User: An arginine sits beside a largely nonpolar strand on my target, the nitrite reductase small subunit NirD from Actinomycetota. How does my minibinder meet that site?

Target: MTLLEQPLAPTPAGIAPTVAAAGFHPVCAIDRLTPDRGVAALVEGTAVALFHLSGGEIAAIDNVDPASGASVLSRGIVGEVEGVPTVASPLYKQRFDLRSGRCLDDEARAVRAHEVRCEAGVVHVRLRR

Starting binder: LPRYMKVRILKAEIEPYGSPDNRYLLMEAVDEDGNEQFVSLSKEPDYRIYVEDGELMIDVRLN

Advisor: All structures and binding outcomes here are computed, not measured. That arginine, target R32, forms salt bridges with binder E28 and E36. The binder's third strand pairs with the target backbone at A40, L42 and E44, while binder Y17, Y24 and L26 gather around target P26.

User: Does the E15Y+Y17Q mutant show enhanced affinity over the start?

Advisor: Yes, predicted affinity is enhanced. On the binder's first strand, Y15 replaces an idle glutamate and takes over the contacts with target P26 and V122 that loop position 17 gives up. The ring may sit better there, though neither mutation is tested alone. Both carry forward as the running best.

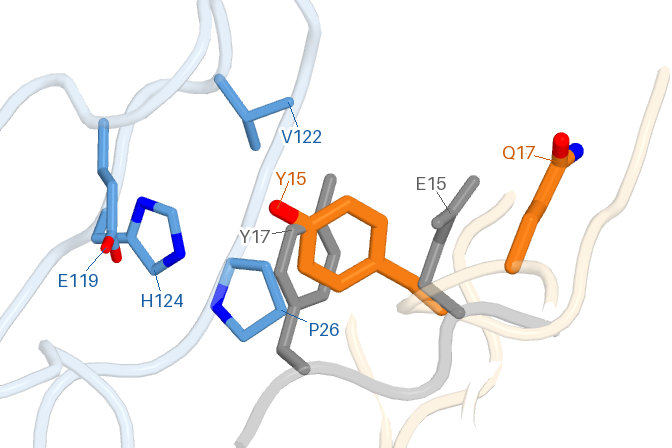
E15Y+Y17Q near target P26, E119, V122 and H124, with old side chains gray, new ones orange and target residues blue. Throughout, dashed lines are the polar contacts of just the one model drawn; the text goes by what most predictions agree on, which may be fewer bonds.

User: How would E28F+Q37V+R61E change the interaction with the target?

Advisor: It would weaken it greatly, by prediction. Binder F28, on the second strand, cannot keep the salt bridge to target R32, V37 loses a hydrogen bond to the target's A40 backbone, and the binder shifts. Its position 61 only grazes the target either way. Lost charge pairing is a plausible cause.

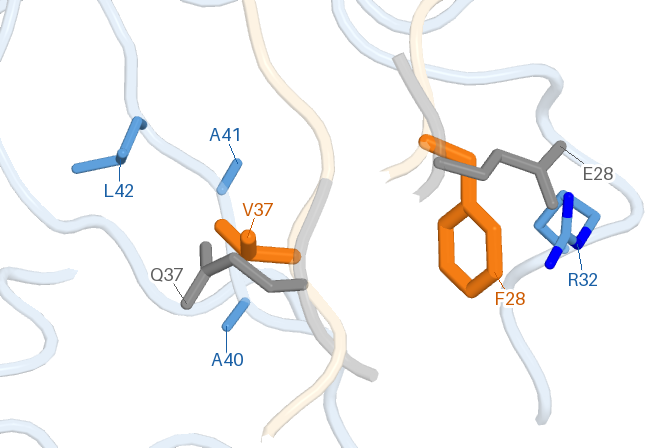
Q37V and E28F beside target R32, A40, A41 and L42.

User: I'm tempted to drop L26K+V39L from the panel. Would that mean missing a better binder?

Advisor: No, drop it; predicted binding declines. Binder K26 keeps target P26 and reaches V27, but brings charge to a nonpolar patch. Binder L39 hardly reaches target L42, which valine rested against. Either change could be responsible.

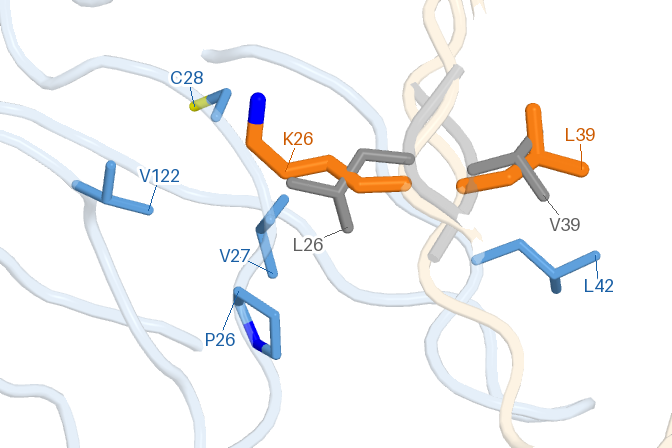
L26K+V39L with target P26, V27 and L42.

User: Does Y24F+V39W show enhanced affinity over the running best?

Advisor: No, computed affinity is sharply diminished. Binder F24 retains target H25 and P26 and adds A20. Binder W39 still meets target L42, but its bulk may disturb its neighbours: binder M5 leaves that leucine, and Q37 leaves target A40.

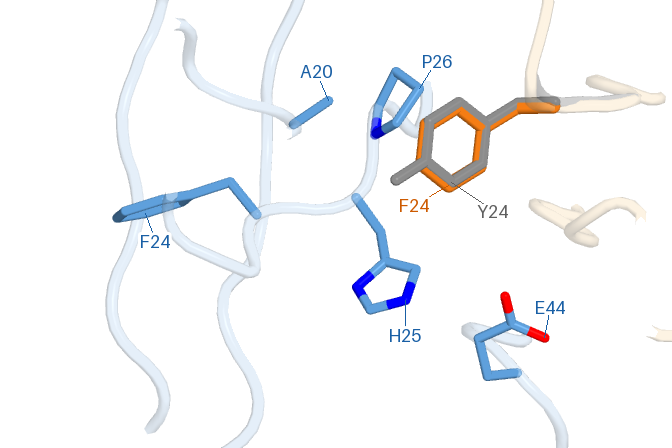
Y24F among target A20, H25 and P26.

User: How would L26Y+S42T change the interaction?

Advisor: It is predicted to weaken it greatly. Binder position 26 moves from target P26 to V27 and C28, perhaps because a ring cannot fit where leucine did. In the binder loop, T42 keeps a hydrogen bond to target E44 but loses the one from its backbone.

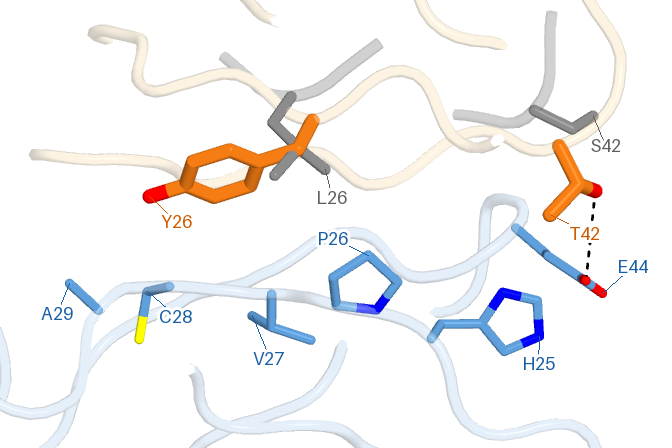
L26Y+S42T near target P26, V27, C28 and E44.

User: Would dropping Y15P+E28D+S40N mean missing a better binder?

Advisor: No, expected binding falls steeply. No reliable pose emerges, so the new contacts are unknown. The mutant removes the ring on target P26, shortens the acid facing target R32, and enlarges the serine that bonded to the target's P26 backbone.

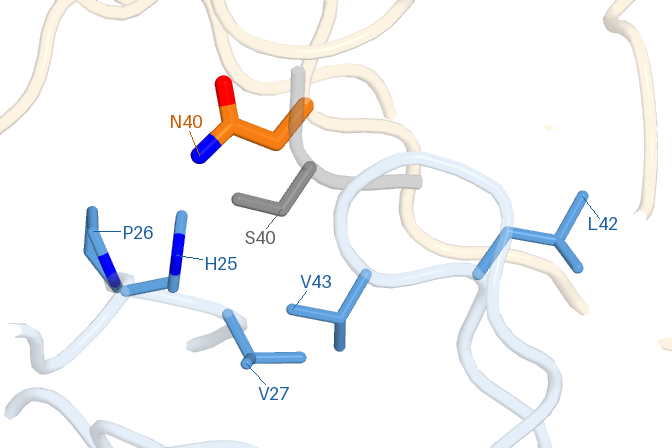
S40N overlaid on the earlier pose, near target P26, V27 and V43.

User: Does F38W+N63R bind more tightly than the running best?

Advisor: No, modelled affinity is much diminished. On the third strand, binder W38 keeps phenylalanine's contacts with target C28, R32, V39 and A41 and adds V27, yet binder Y15, Y24 and V39 lose some packing, possibly from crowding. The binder's terminal R63 also gives up asparagine's hydrogen bond to the target's E44 backbone.

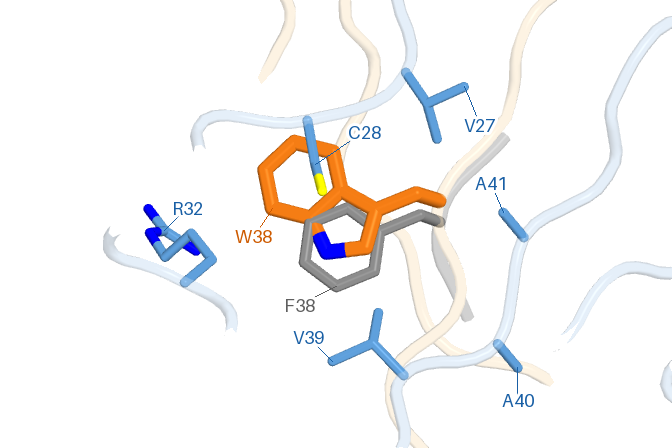
F38W among target V27, C28, R32, V39 and A41.

User: What would E28R+N63D do to the interaction?

Advisor: It would weaken it severely, the prediction says. Binder R28 puts a positive charge beside target R32, probably turning attraction into repulsion, and the pose moves. Binder D63 trades a hydrogen bond with target E44 for one with T46.

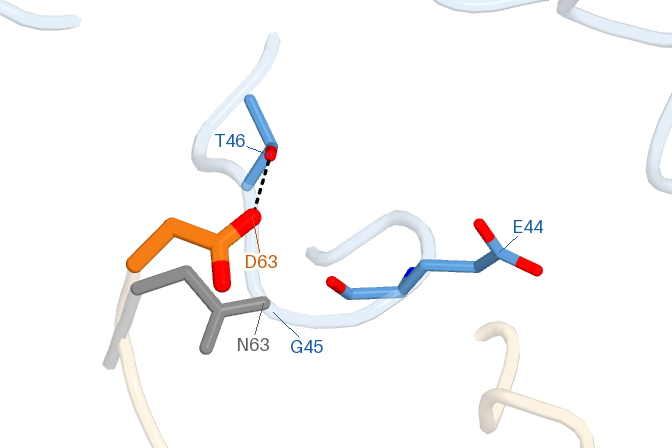
N63D beside target E44, G45 and T46.

User: I'm tempted to skip Q37M+R61K. Would I miss a better binder?

Advisor: No, it is predicted to bind about the same. Binder M37 still lies against target A40 and L42 without glutamine's hydrogen bond, suggesting that bond is dispensable. Binder K61, like the arginine, only brushes target G45. Neither mutation is kept.

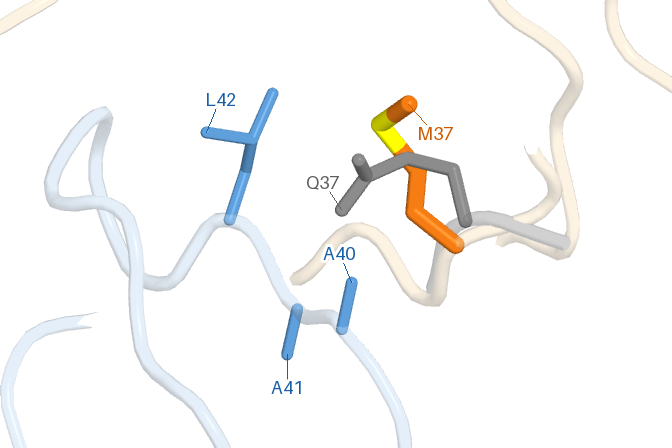
Q37M with target A40, A41 and L42.

User: Does Q37D+S40D show enhanced affinity?

Advisor: No, predicted affinity is greatly diminished, and the binder cannot be placed with confidence. Binder Q37 and S40 both hydrogen-bonded to the target backbone. Aspartate side chains normally cannot donate such bonds, and burying their charge is probably costly.

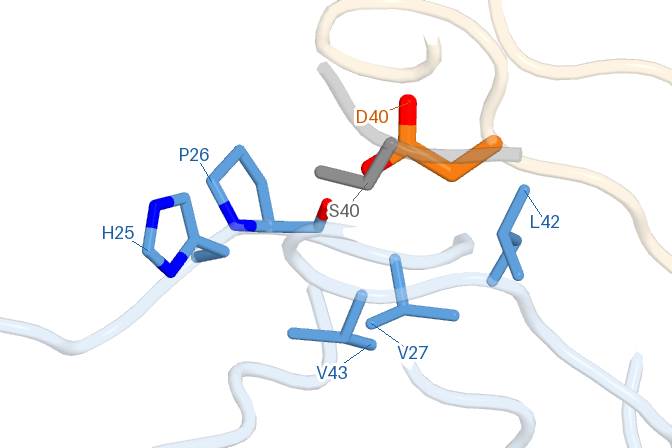
S40D near target P26, V27, L42 and V43.

User: How would E28Q+L41R change the interaction?

Advisor: It is expected to weaken it. Binder Q28 keeps glutamate's size without its charge, reducing the salt bridge with target R32 to a glancing contact. That seems the likelier cause, since binder position 41, on the third strand, scarcely meets target E44 before or after.

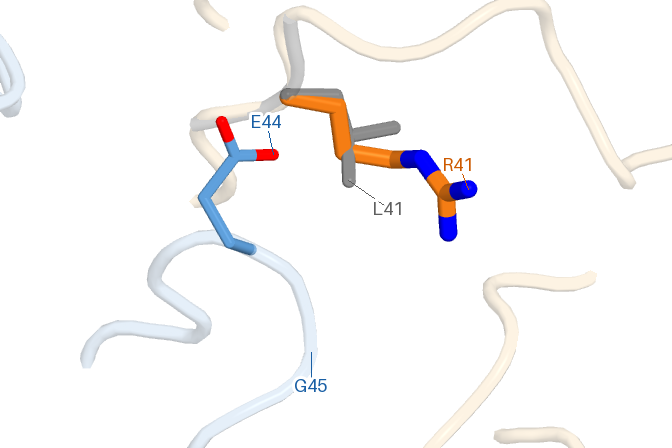
L41R near target E44 and G45.

User: If I drop Y15Q+F38V, do I lose a better binder?

Advisor: No, computed binding declines. Binder Q15 holds target P26 but loses V122. Binder V38 keeps the same partners as phenylalanine, presumably covering them less fully, while its neighbour Q37 comes away from the target. Either missing ring could matter.

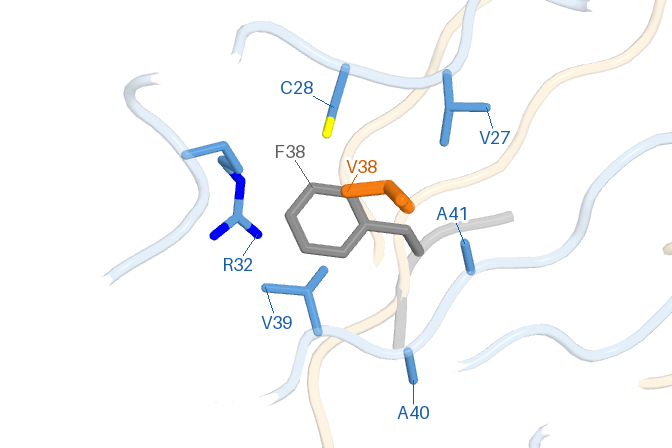
F38V among target C28, R32, V39 and A41.

User: Does V7L+P16Y+P45T show enhanced affinity over the running best?

Advisor: Yes, modelled affinity is enhanced. Binder loop residue T45 touches and hydrogen-bonds to target E44, where proline made no lasting contact. On the binder's first strand, L7 now skims target L42, and position 16 stays out of contact. The pose shifts, bringing binder Q17 against target V19 and A20. Threonine's hydroxyl may explain the gain, but it is not tested alone. All three mutations join the running best.

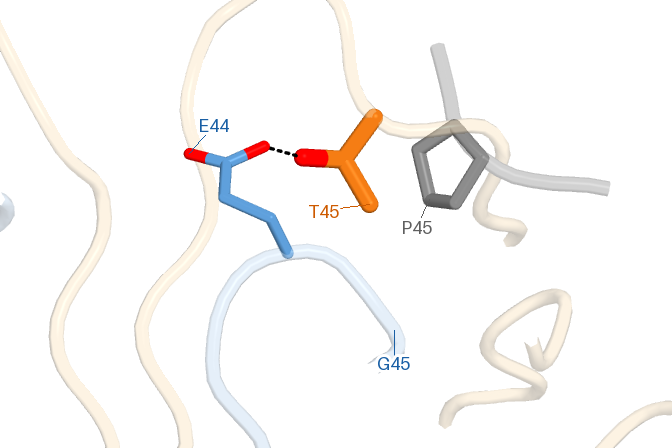
P45T beside target E44 and G45.

User: How would Q17F+M27L+Q37W change the interaction?

Advisor: It likely wouldn't, by prediction. Binder F17 gains target P26 but forfeits hydrogen bonds to target F24 and H124. Binder W37 spreads from target A40 onto A41, L42 and A47, while binder position 27 remains off the interface. Added packing may merely offset the lost bonds. The running best stands.

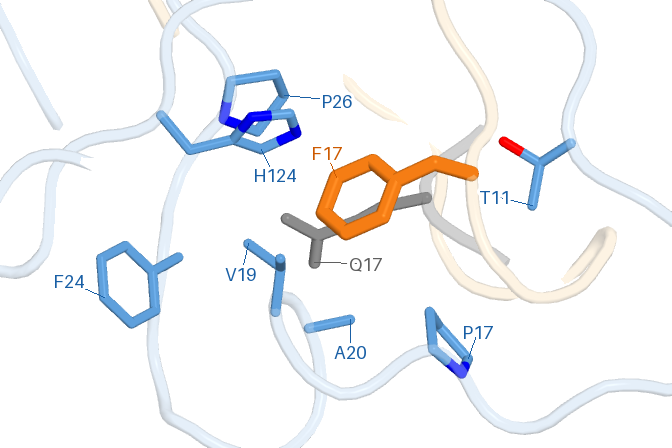
Q17F among target V19, A20, F24, P26 and H124.

User: I'm tempted to drop E36M+S40K+V60M. Would that mean missing a better binder?

Advisor: No, drop it; predicted binding falls sharply, with no dependable pose. Beforehand, binder E36 only grazes target A40, and V60, on the fifth strand, rests on target L42. A long, charged lysine replacing binder S40 within the strand pairing is the main suspect, though no contacts can confirm it.

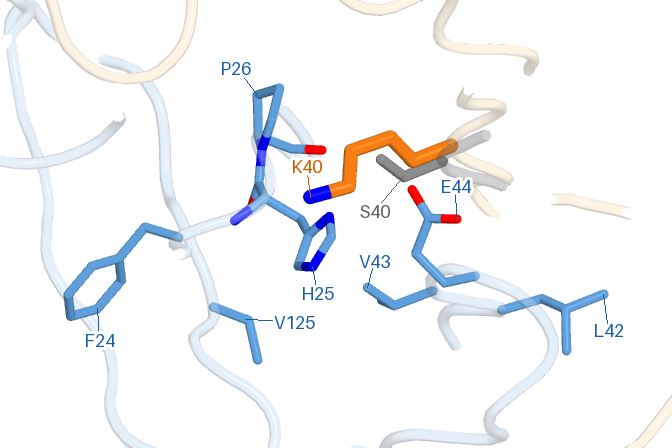
S40K overlaid on the earlier pose, near target P26, L42, V43 and E44.

User: Does S40I+L41V show enhanced affinity over the running best?

Advisor: Yes, predicted affinity is enhanced. Binder I40 gives up serine's hydrogen bond to target P26, nestles against target V27 and V43, and preserves the backbone pairing. Binder V41 loses a marginal contact with target E44. The spot facing position 40 appears to be nonpolar, tolerating a small serine but not asparagine, aspartate or lysine. Both mutations carry forward.

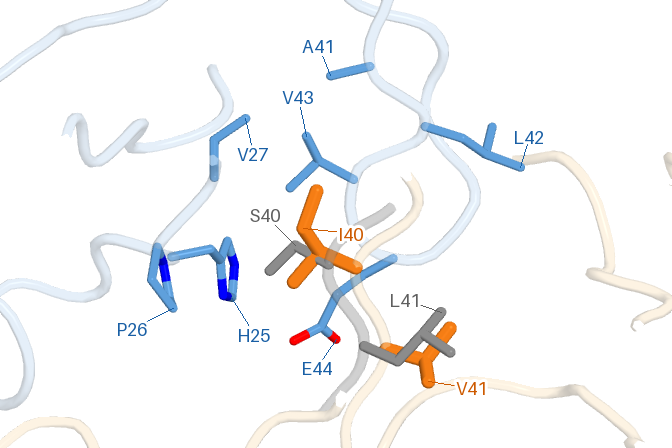
S40I+L41V with target P26, V27, V43 and E44.

User: Which design comes out best overall?

Advisor: The one carrying V7L+E15Y+P16Y+Y17Q+S40I+L41V+P45T, which is predicted to bind far better than the start, with a confidently modelled interface.

Final binder: LPRYMKLRILKAEIYYQGSPDNRYLLMEAVDEDGNEQFVIVSKETDYRIYVEDGELMIDVRLN

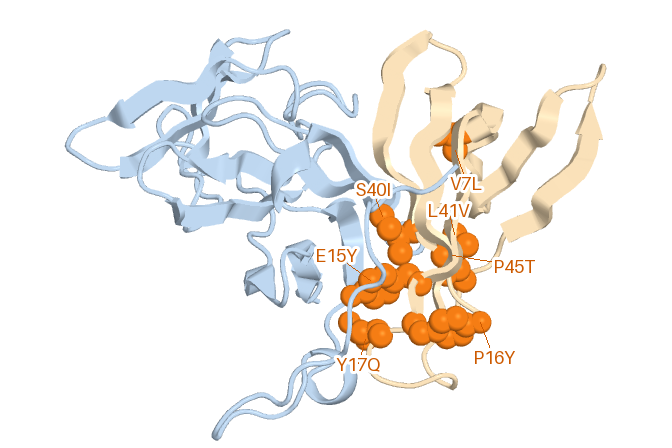
The final complex, with the target pale blue, the binder pale orange and side chains that differ from the start as orange spheres.

User: So what does this target want from a binder?

Advisor: Every mutant combines changes, so single-position preferences are inferences. The predictions favor a strand paired with the target's A40 to E44 stretch, carrying phenylalanine at binder position 38, valine at 39 and a branched nonpolar residue such as isoleucine at 40. Around target P26, they favor binder tyrosines at 15 and 24 and leucine at 26. Target R32 is best served by glutamate at binder 28, and target E44 by compact hydrogen-bonding partners: binder S42, T45 and N63. Binder position 37 is more forgiving, accepting methionine or tryptophan.

On the binder, the predictions argue against removing or reversing the charge at 28, losing the ring at 15, resizing the side chain at 38, putting larger residues at 26 or 39, and placing charged or larger polar side chains at 40.